Engineer: The target is an Asp23/Gls24 family envelope stress response protein from Eubacteriales, or possibly one domain of it.

Target sequence: MNEYINNDNGTVSLDENVVAQVAGMTALDCFGIVGMGIVSVKDGIVKQLKGNNITQGIHVTFDENGDIVVELHIVVAYGVSIKAVTDNLMQSVKYKVEDFTSLKVSQVNVFVEDVKILD

Starting minibinder: SALEIYLEGQLDVLPNQPPQAFETVLNIFIRMAREKADELGLPEEEFEEVRRRMREAYEAQKAQN

Co-folded model of the target and the binder:
């Protein structure tokens, strides 16, 4: 855990959960993703995504250089190109996390947990 | 509202931040809400409500101390 926020009074570490919120917001906007390792059952995405649900399946760590490593466990829609979905997801997450936090993302790892037919 | 799915998670995380990090984390979360509201074309009042709720949650937590 080597992430820091610099200010006039010294250095303060940034919580991994804050980074996970940014990554979760980004992943939900990506085409072809139906959830973060969970399945929508009633009111579509809303019940799965309330509270900590948008960070479910997201793990944030810091590497030896203090750079961000993001691990994403996703569920994709049946019939999409998994390569296209995961490539877009990795690029989007890296960009948004770096933009919002001002920290470097060294790696984004994507694990496809399931493929679902959309209702 | 469309912002509700982000707000609840942010409200769970924000009060647990150390005082030294609070303004930085708050600014990150407010920017997330601003960007999402702009993307969805939501009225300014909806964004202002989210911003108000975030600060209120922090102030309420401090007052309980």
């Amino acid at each position: 855990m080597n992430e820091y926020i610099n200010n006039d009074n010294g250095t303060v570490s940034l919580d991994e959960n804050v980074v996970a919120q940014v990554a979760g917001m980004t992943a939900l906007d990506c085409f072809g993703i139906v959830g973060m390792g969970i399945v929508s059952v009633k009111d579509g995405i809303v019940k799965q995504l309330k509270g900590n649900n948008i960070t479910q399946g997201i793990h944030v760590t810091f590497d030896e250089n203090g750079d961000i490593v993001v691990e994403l466990h996703i569920v994709v829609a049946y019939g999409v190109s998994i390569k296209a979905v995961t490539d877009n997801l990795m690029q989007s997450v890296k960009y948004k996390v770096e933009d919002f936090t001002s920290l470097k993302v060294s790696q984004v790892n994507v694990f496809v947990e399931d493929v679902k037919i959309l209702d | 509202s469309a912002l509700e799915i982000y707000l609840e998670g942010q409200l769970d995380v924000l009060p647990n931040q150390p005082p030294q990090a609070f303004e930085t984390v708050l600014n990150i979360f407010i920017r997330m809400a601003r960007e999402k509201a702009d993307e969805l074309g939501l009225p300014e009042e909806e964004f202002e409500e989210v911003r108000r709720r975030m600060r209120e949650a922090y102030e309420a937590q401090k007052a309980q101390n």

Analyst: All structures and outcomes here are computed predictions about the binding interface, not measurements.

Engineer: R31D in the binder: good idea or bad idea for binding?

Analyst: Bad idea; predicted binding drops. R31, on the binder's second helix, forms a salt bridge with target D99, hydrogen-bonds to its backbone and rests against target F100. Aspartate keeps only the F100 contact, and binder I28 loses its own contact with that ring. Binder Y6 gains a hydrogen bond to target D29, but that apparently cannot offset putting a short acid where a long positive side chain meets a carboxylate.

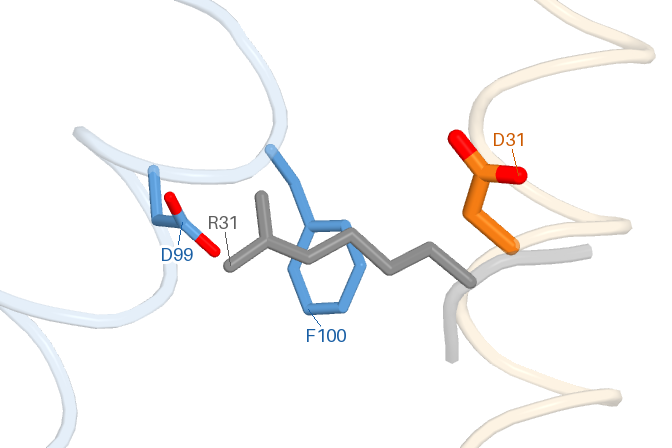
R31D beside target D99 and F100, with the old side chain gray, the new one orange and target residues blue. Only one of the repeated predictions is pictured each time, with dashes for its possible hydrogen bonds; the text follows the consensus of the predictions, so the two can differ.

Engineer: Does M32H improve binding, or is it a liability?

Analyst: It's a severe liability in the prediction, which no longer places the binder reliably. M32, also on the second helix, nestles among target Q21, V22, M25 and F100. This largely nonpolar patch probably suits flexible methionine better than a rigid, polar ring.

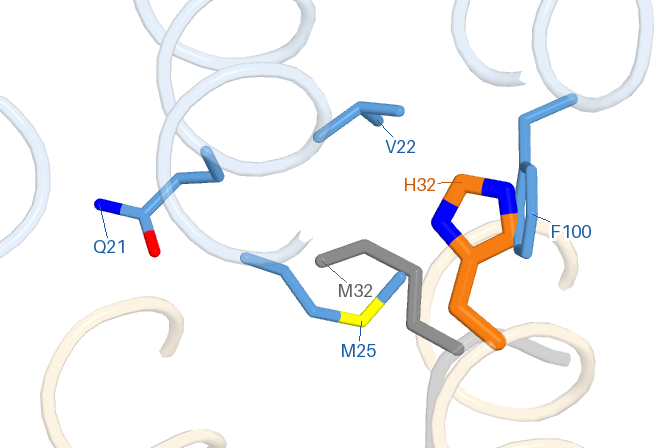
M32H laid onto the earlier design's pose, with target Q21, V22, M25 and F100.

Engineer: Rate K36R as positive, negative, or null for affinity.

Analyst: Null, most likely, in the model. K36, a helical turn beyond M32, lies against target M25 and forms a salt bridge with target D29. Arginine keeps the bridge and leans on D29 instead of M25, so either positive side chain seems to serve. The starting design remains the running best.

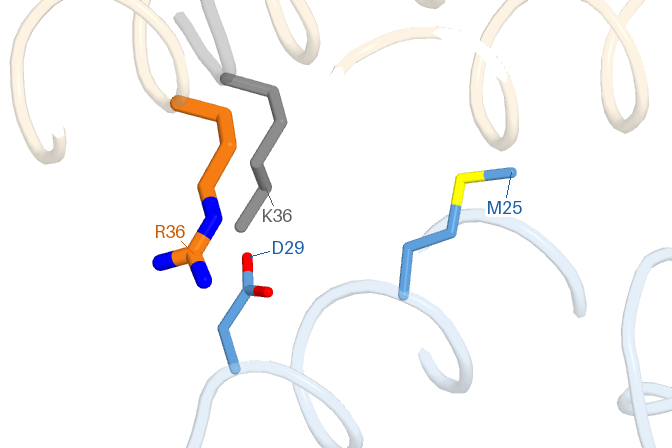
K36R with target M25 and D29.

Engineer: Tell me what E8Q/M32I does to affinity for the target.

Analyst: Lowers it, as predicted. Position 8, on the binder's first helix, has no lasting target contact with either side chain. Isoleucine at 32 keeps target V22, M25 and F100 but loses target Q21. Its shorter, branched shape may fill the patch less well, though E8Q could share the blame.

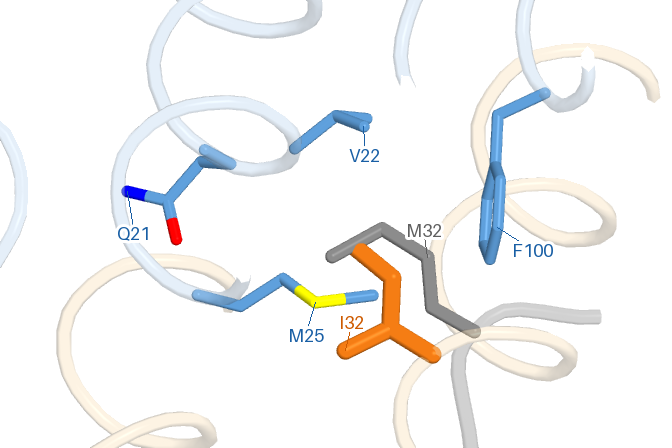
M32I with target Q21, V22, M25 and F100.

Engineer: A basic question: what does E8D/F29E do to affinity?

Analyst: Reduces predicted affinity sharply, leaving no dependable binding arrangement. Binder F29, on the second helix, covers target V18 and Q21, and glutamate would bring a charge against that valine. That is a plausible cause, but shortening the acid at position 8 may matter too.

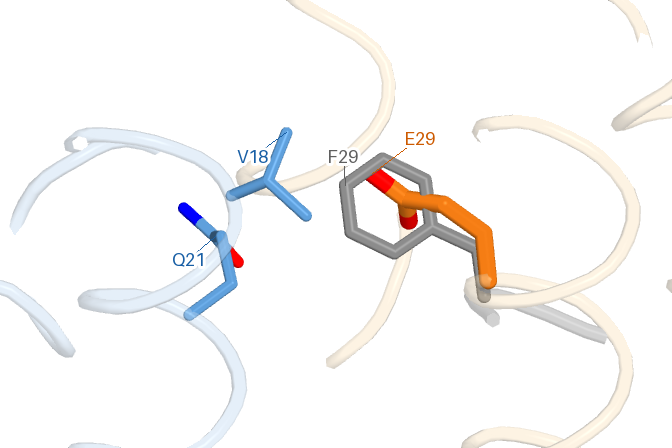
F29E laid onto the earlier design's pose, with target V18 and Q21.

Engineer: E35Y: good idea or bad idea?

Analyst: Good idea; predicted affinity rises. E35, on the second helix, touches target F100 and has a salt bridge with target K96, but sits near the like charge of target D99. Tyrosine gives up the bridge and lies against target M25, K96 and F100, while binder R31 gains a hydrogen bond to the F100 backbone. Broader packing and less repulsion probably outweigh the lost charge pair. This becomes the running best.

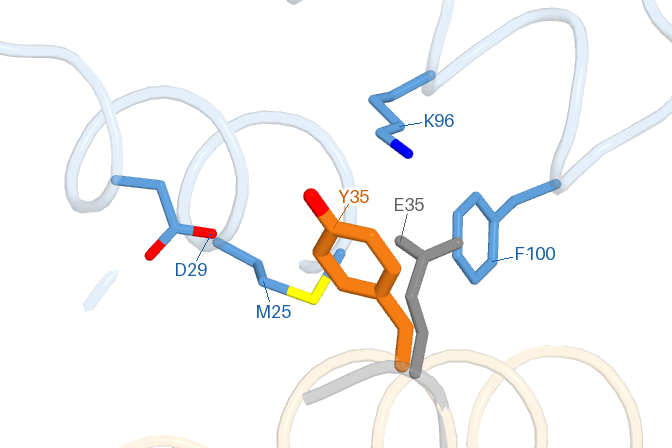
E35Y with target M25, D29, K96 and F100.

Engineer: Does E8I help binding, or is it a liability?

Analyst: It's a major liability: predicted binding falls far below the running best, and the binder's placement becomes uncertain. E8 only grazes N52 in a target loop, so the contacts don't explain a loss this large.

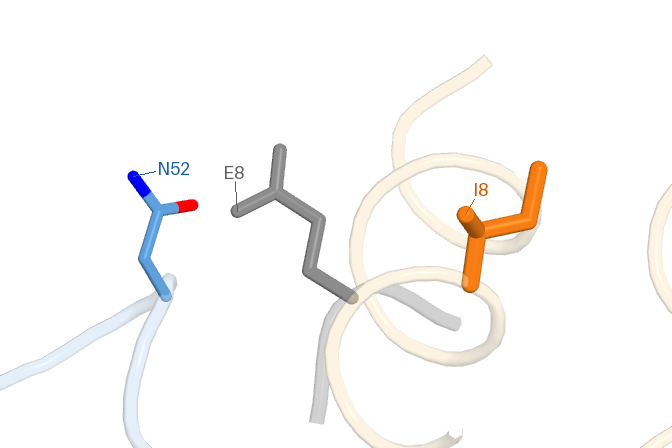
E8I laid onto the earlier design's pose, with target N52.

Engineer: Rate A21Q/E39Q as positive, negative, or null.

Analyst: Positive, most likely, by the prediction. In the loop before the binder's second helix, A21 brushes target V12, whereas glutamine brushes target S13 and L14. On that helix, E39 has no stable contact in the running best, but Q39 hydrogen-bonds to target D29. A neutral amide plausibly suits that acidic neighbor better than another acid, though neither substitution can take sole credit. Both join E35Y in the running best.

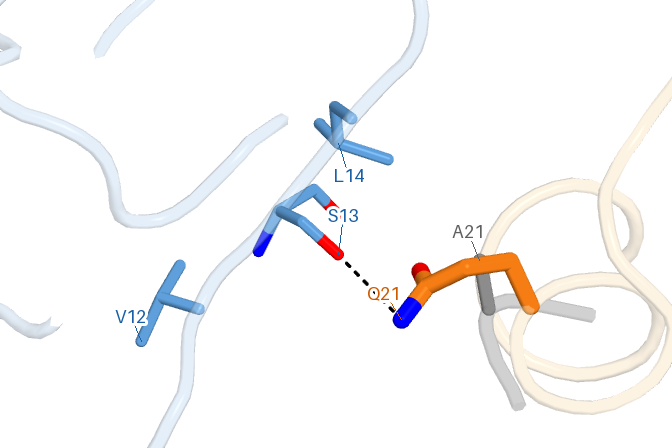
A21Q with target V12, S13 and L14.

Engineer: Tell me what T24I/R34K does to affinity.

Analyst: Lowers it in the model. Both positions are on the binder's second helix. T24 just reaches target L14, while isoleucine holds no consistent contact, and position 34 has none before or after. So small a change in contacts leaves the decline unexplained.

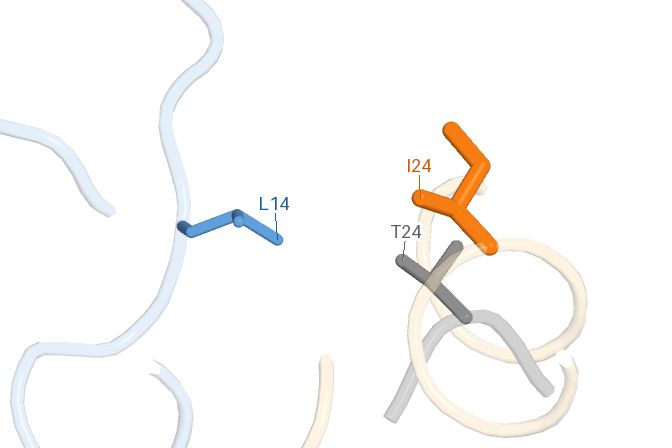
T24I with target L14.

Engineer: What does Q21R/K36L do to affinity?

Analyst: Reduces it greatly, the prediction says, with no trustworthy pose remaining. Leucine at binder position 36 cannot make lysine's salt bridge to target D29, which the tolerated arginine keeps. That suggests the charge matters, but replacing binder Q21 with a longer, charged side chain beside target S13 and L14 could also contribute.

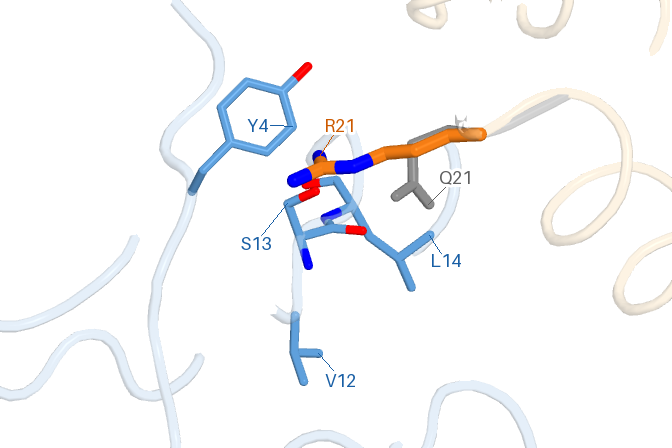
Q21R laid onto the earlier design's pose, with target Y4, V12, S13 and L14.

Engineer: And F22L: good idea or bad idea for binding?

Analyst: Good idea; computed affinity rises. Neither side chain at this position, early in the binder's second helix, keeps contact with the target, so the contacts offer no explanation. The smaller leucine might help the binder's own packing, but that is conjecture. F22L is carried into the running best.

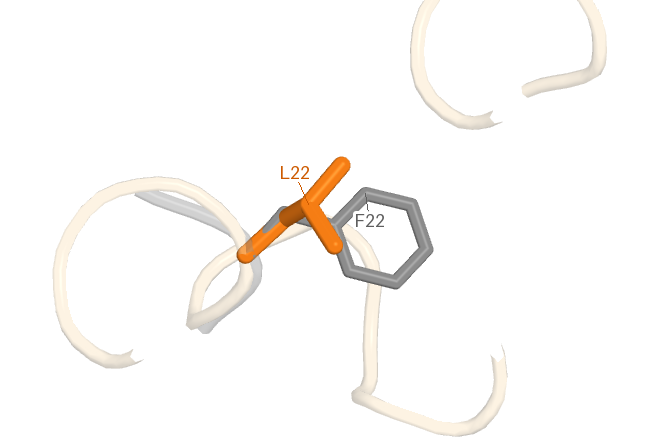
F22L, with no target residue near enough to be drawn.

Engineer: Does E8V/Q39A improve binding, or is it a liability?

Analyst: It's a serious predicted liability, and the model can't settle on how the binder docks. Alanine cannot make Q39's hydrogen bond to target D29. Binder E8 has no persistent target contact here, yet E8I alone is very damaging, so the similarly branched valine could account for much of the loss.

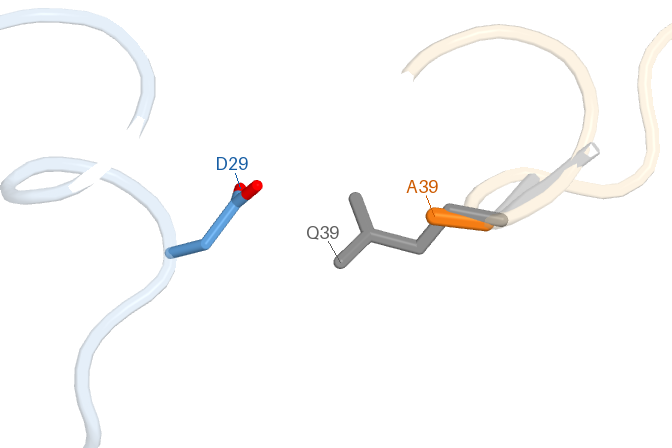
Q39A laid onto the earlier design's pose, with target D29.

Engineer: Rate E8L alone as positive, negative, or null.

Analyst: Strongly negative, most likely, again without a reliable predicted pose. There is no steady E8 contact to lose. Leucine favors helices, so branching close to the backbone can't be the whole story. Isoleucine, valine and leucine all accompany a lost pose, hinting that nonpolar side chains are unwelcome here. Glutamine and aspartate appear only in paired variants that also decline, so polarity alone may not suffice.

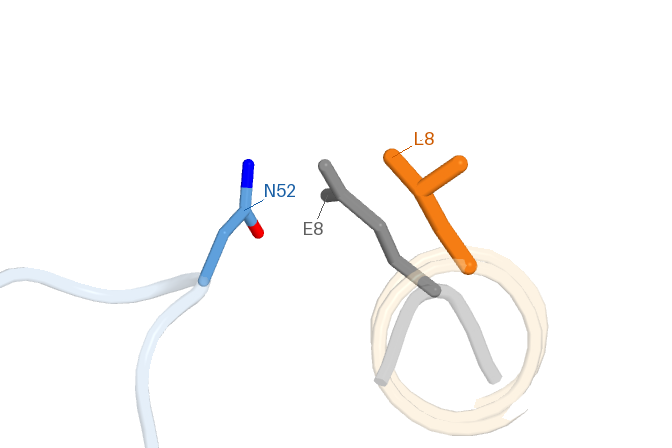
E8L laid onto the earlier design's pose, with target N52.

Engineer: Tell me what P18Y/I28A does to affinity.

Analyst: Lowers predicted affinity steeply, and the binding mode becomes unclear. I28, on the binder's second helix, fits against target L14, V18 and F100, and alanine would probably leave a gap there. P18 only skims target Y4, but replacing a proline could reshape the binder's loop, so the cause is unresolved.

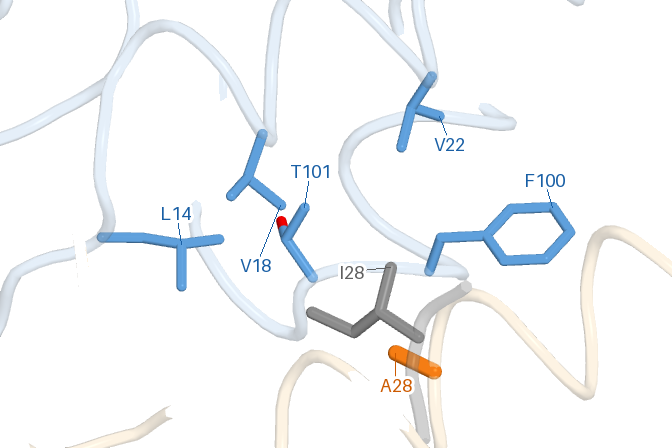
I28A laid onto the earlier design's pose, with target L14, V18, V22, F100 and T101.

Engineer: What does Q39H do to affinity?

Analyst: Reduces it, according to the prediction. Histidine touches target D29 but lacks glutamine's hydrogen bond. Binder R31 also loses its bond to the target F100 backbone, and binder K36 its contact with target M25. The flexible amide probably reaches D29 at a better angle than the ring can.

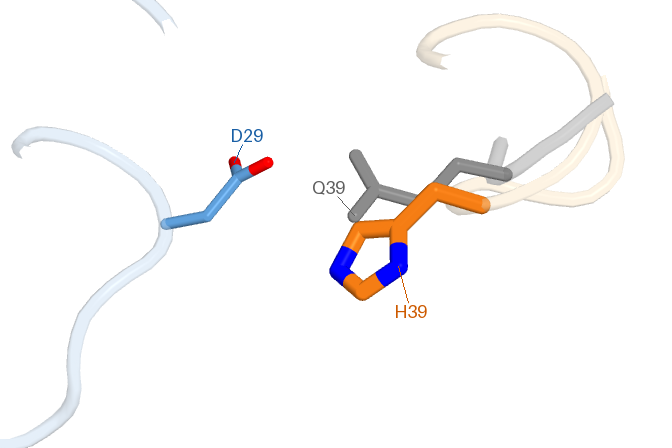
Q39H with target D29.

Engineer: Q10N/I28W: good idea or bad idea?

Analyst: Bad idea; predicted binding drops a long way, with no convincing placement. Tryptophan may be too bulky for I28's place against target L14, V18 and F100. With the alanine variant, that suggests a medium size fits best, although both come with a second substitution. Here it shortens Q10, on the binder's first helix, which makes only glancing contact with target Q21.

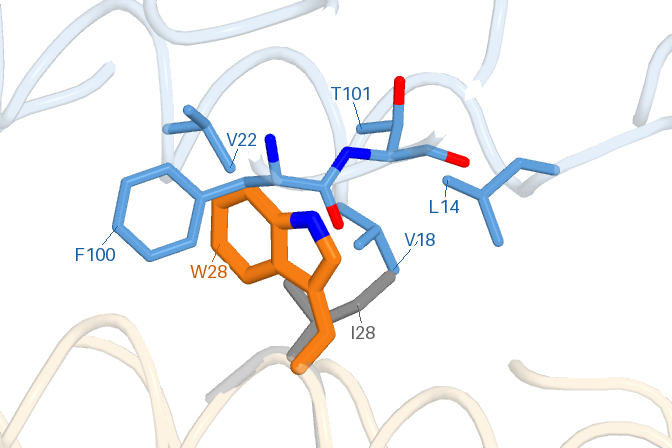
I28W laid onto the earlier design's pose, with target L14, V18, V22, F100 and T101.

Engineer: Which design is best overall?

Analyst: The one carrying A21Q/F22L/E35Y/E39Q. Its predicted binding is far better than the starting design's, and its interface is modelled with confidence.

Final sequence: SALEIYLEGQLDVLPNQPPQQLETVLNIFIRMARYKADQLGLPEEEFEEVRRRMREAYEAQKAQN

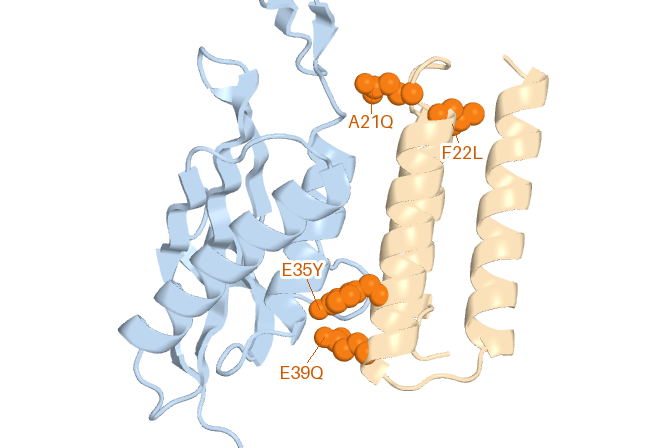
The whole final complex, with the target pale blue, the binder pale orange and side chains that differ from the start as orange spheres.

Engineer: What does this target want from a binder?

Analyst: The predictions favor a nonpolar helix face over target L14, V18, V22, M25 and F100. On the binder, that means a medium-sized aliphatic at 28, phenylalanine at 29, flexible methionine at 32 and tyrosine at 35, with V25 also covering target V18. Around that patch, they favor positive or neutral partners for the target's acids: arginine at 31 for D99, and lysine or arginine at 36 plus glutamine at 39 for D29.

At the edges of the final model, binder Y6 meets target M25 and I54, binder V13 meets target N17, and binder Q17 and Q21 hydrogen-bond to target D15 and the S13 backbone, respectively.

The predictions argue against an acid at binder position 31 and histidine at 32 or 39, and more tentatively against a charge at 29, an uncharged 36 or a big size change at 28. They also favor leucine at 22 and glutamate over nonpolar residues at 8, even though neither position holds a steady contact with the target.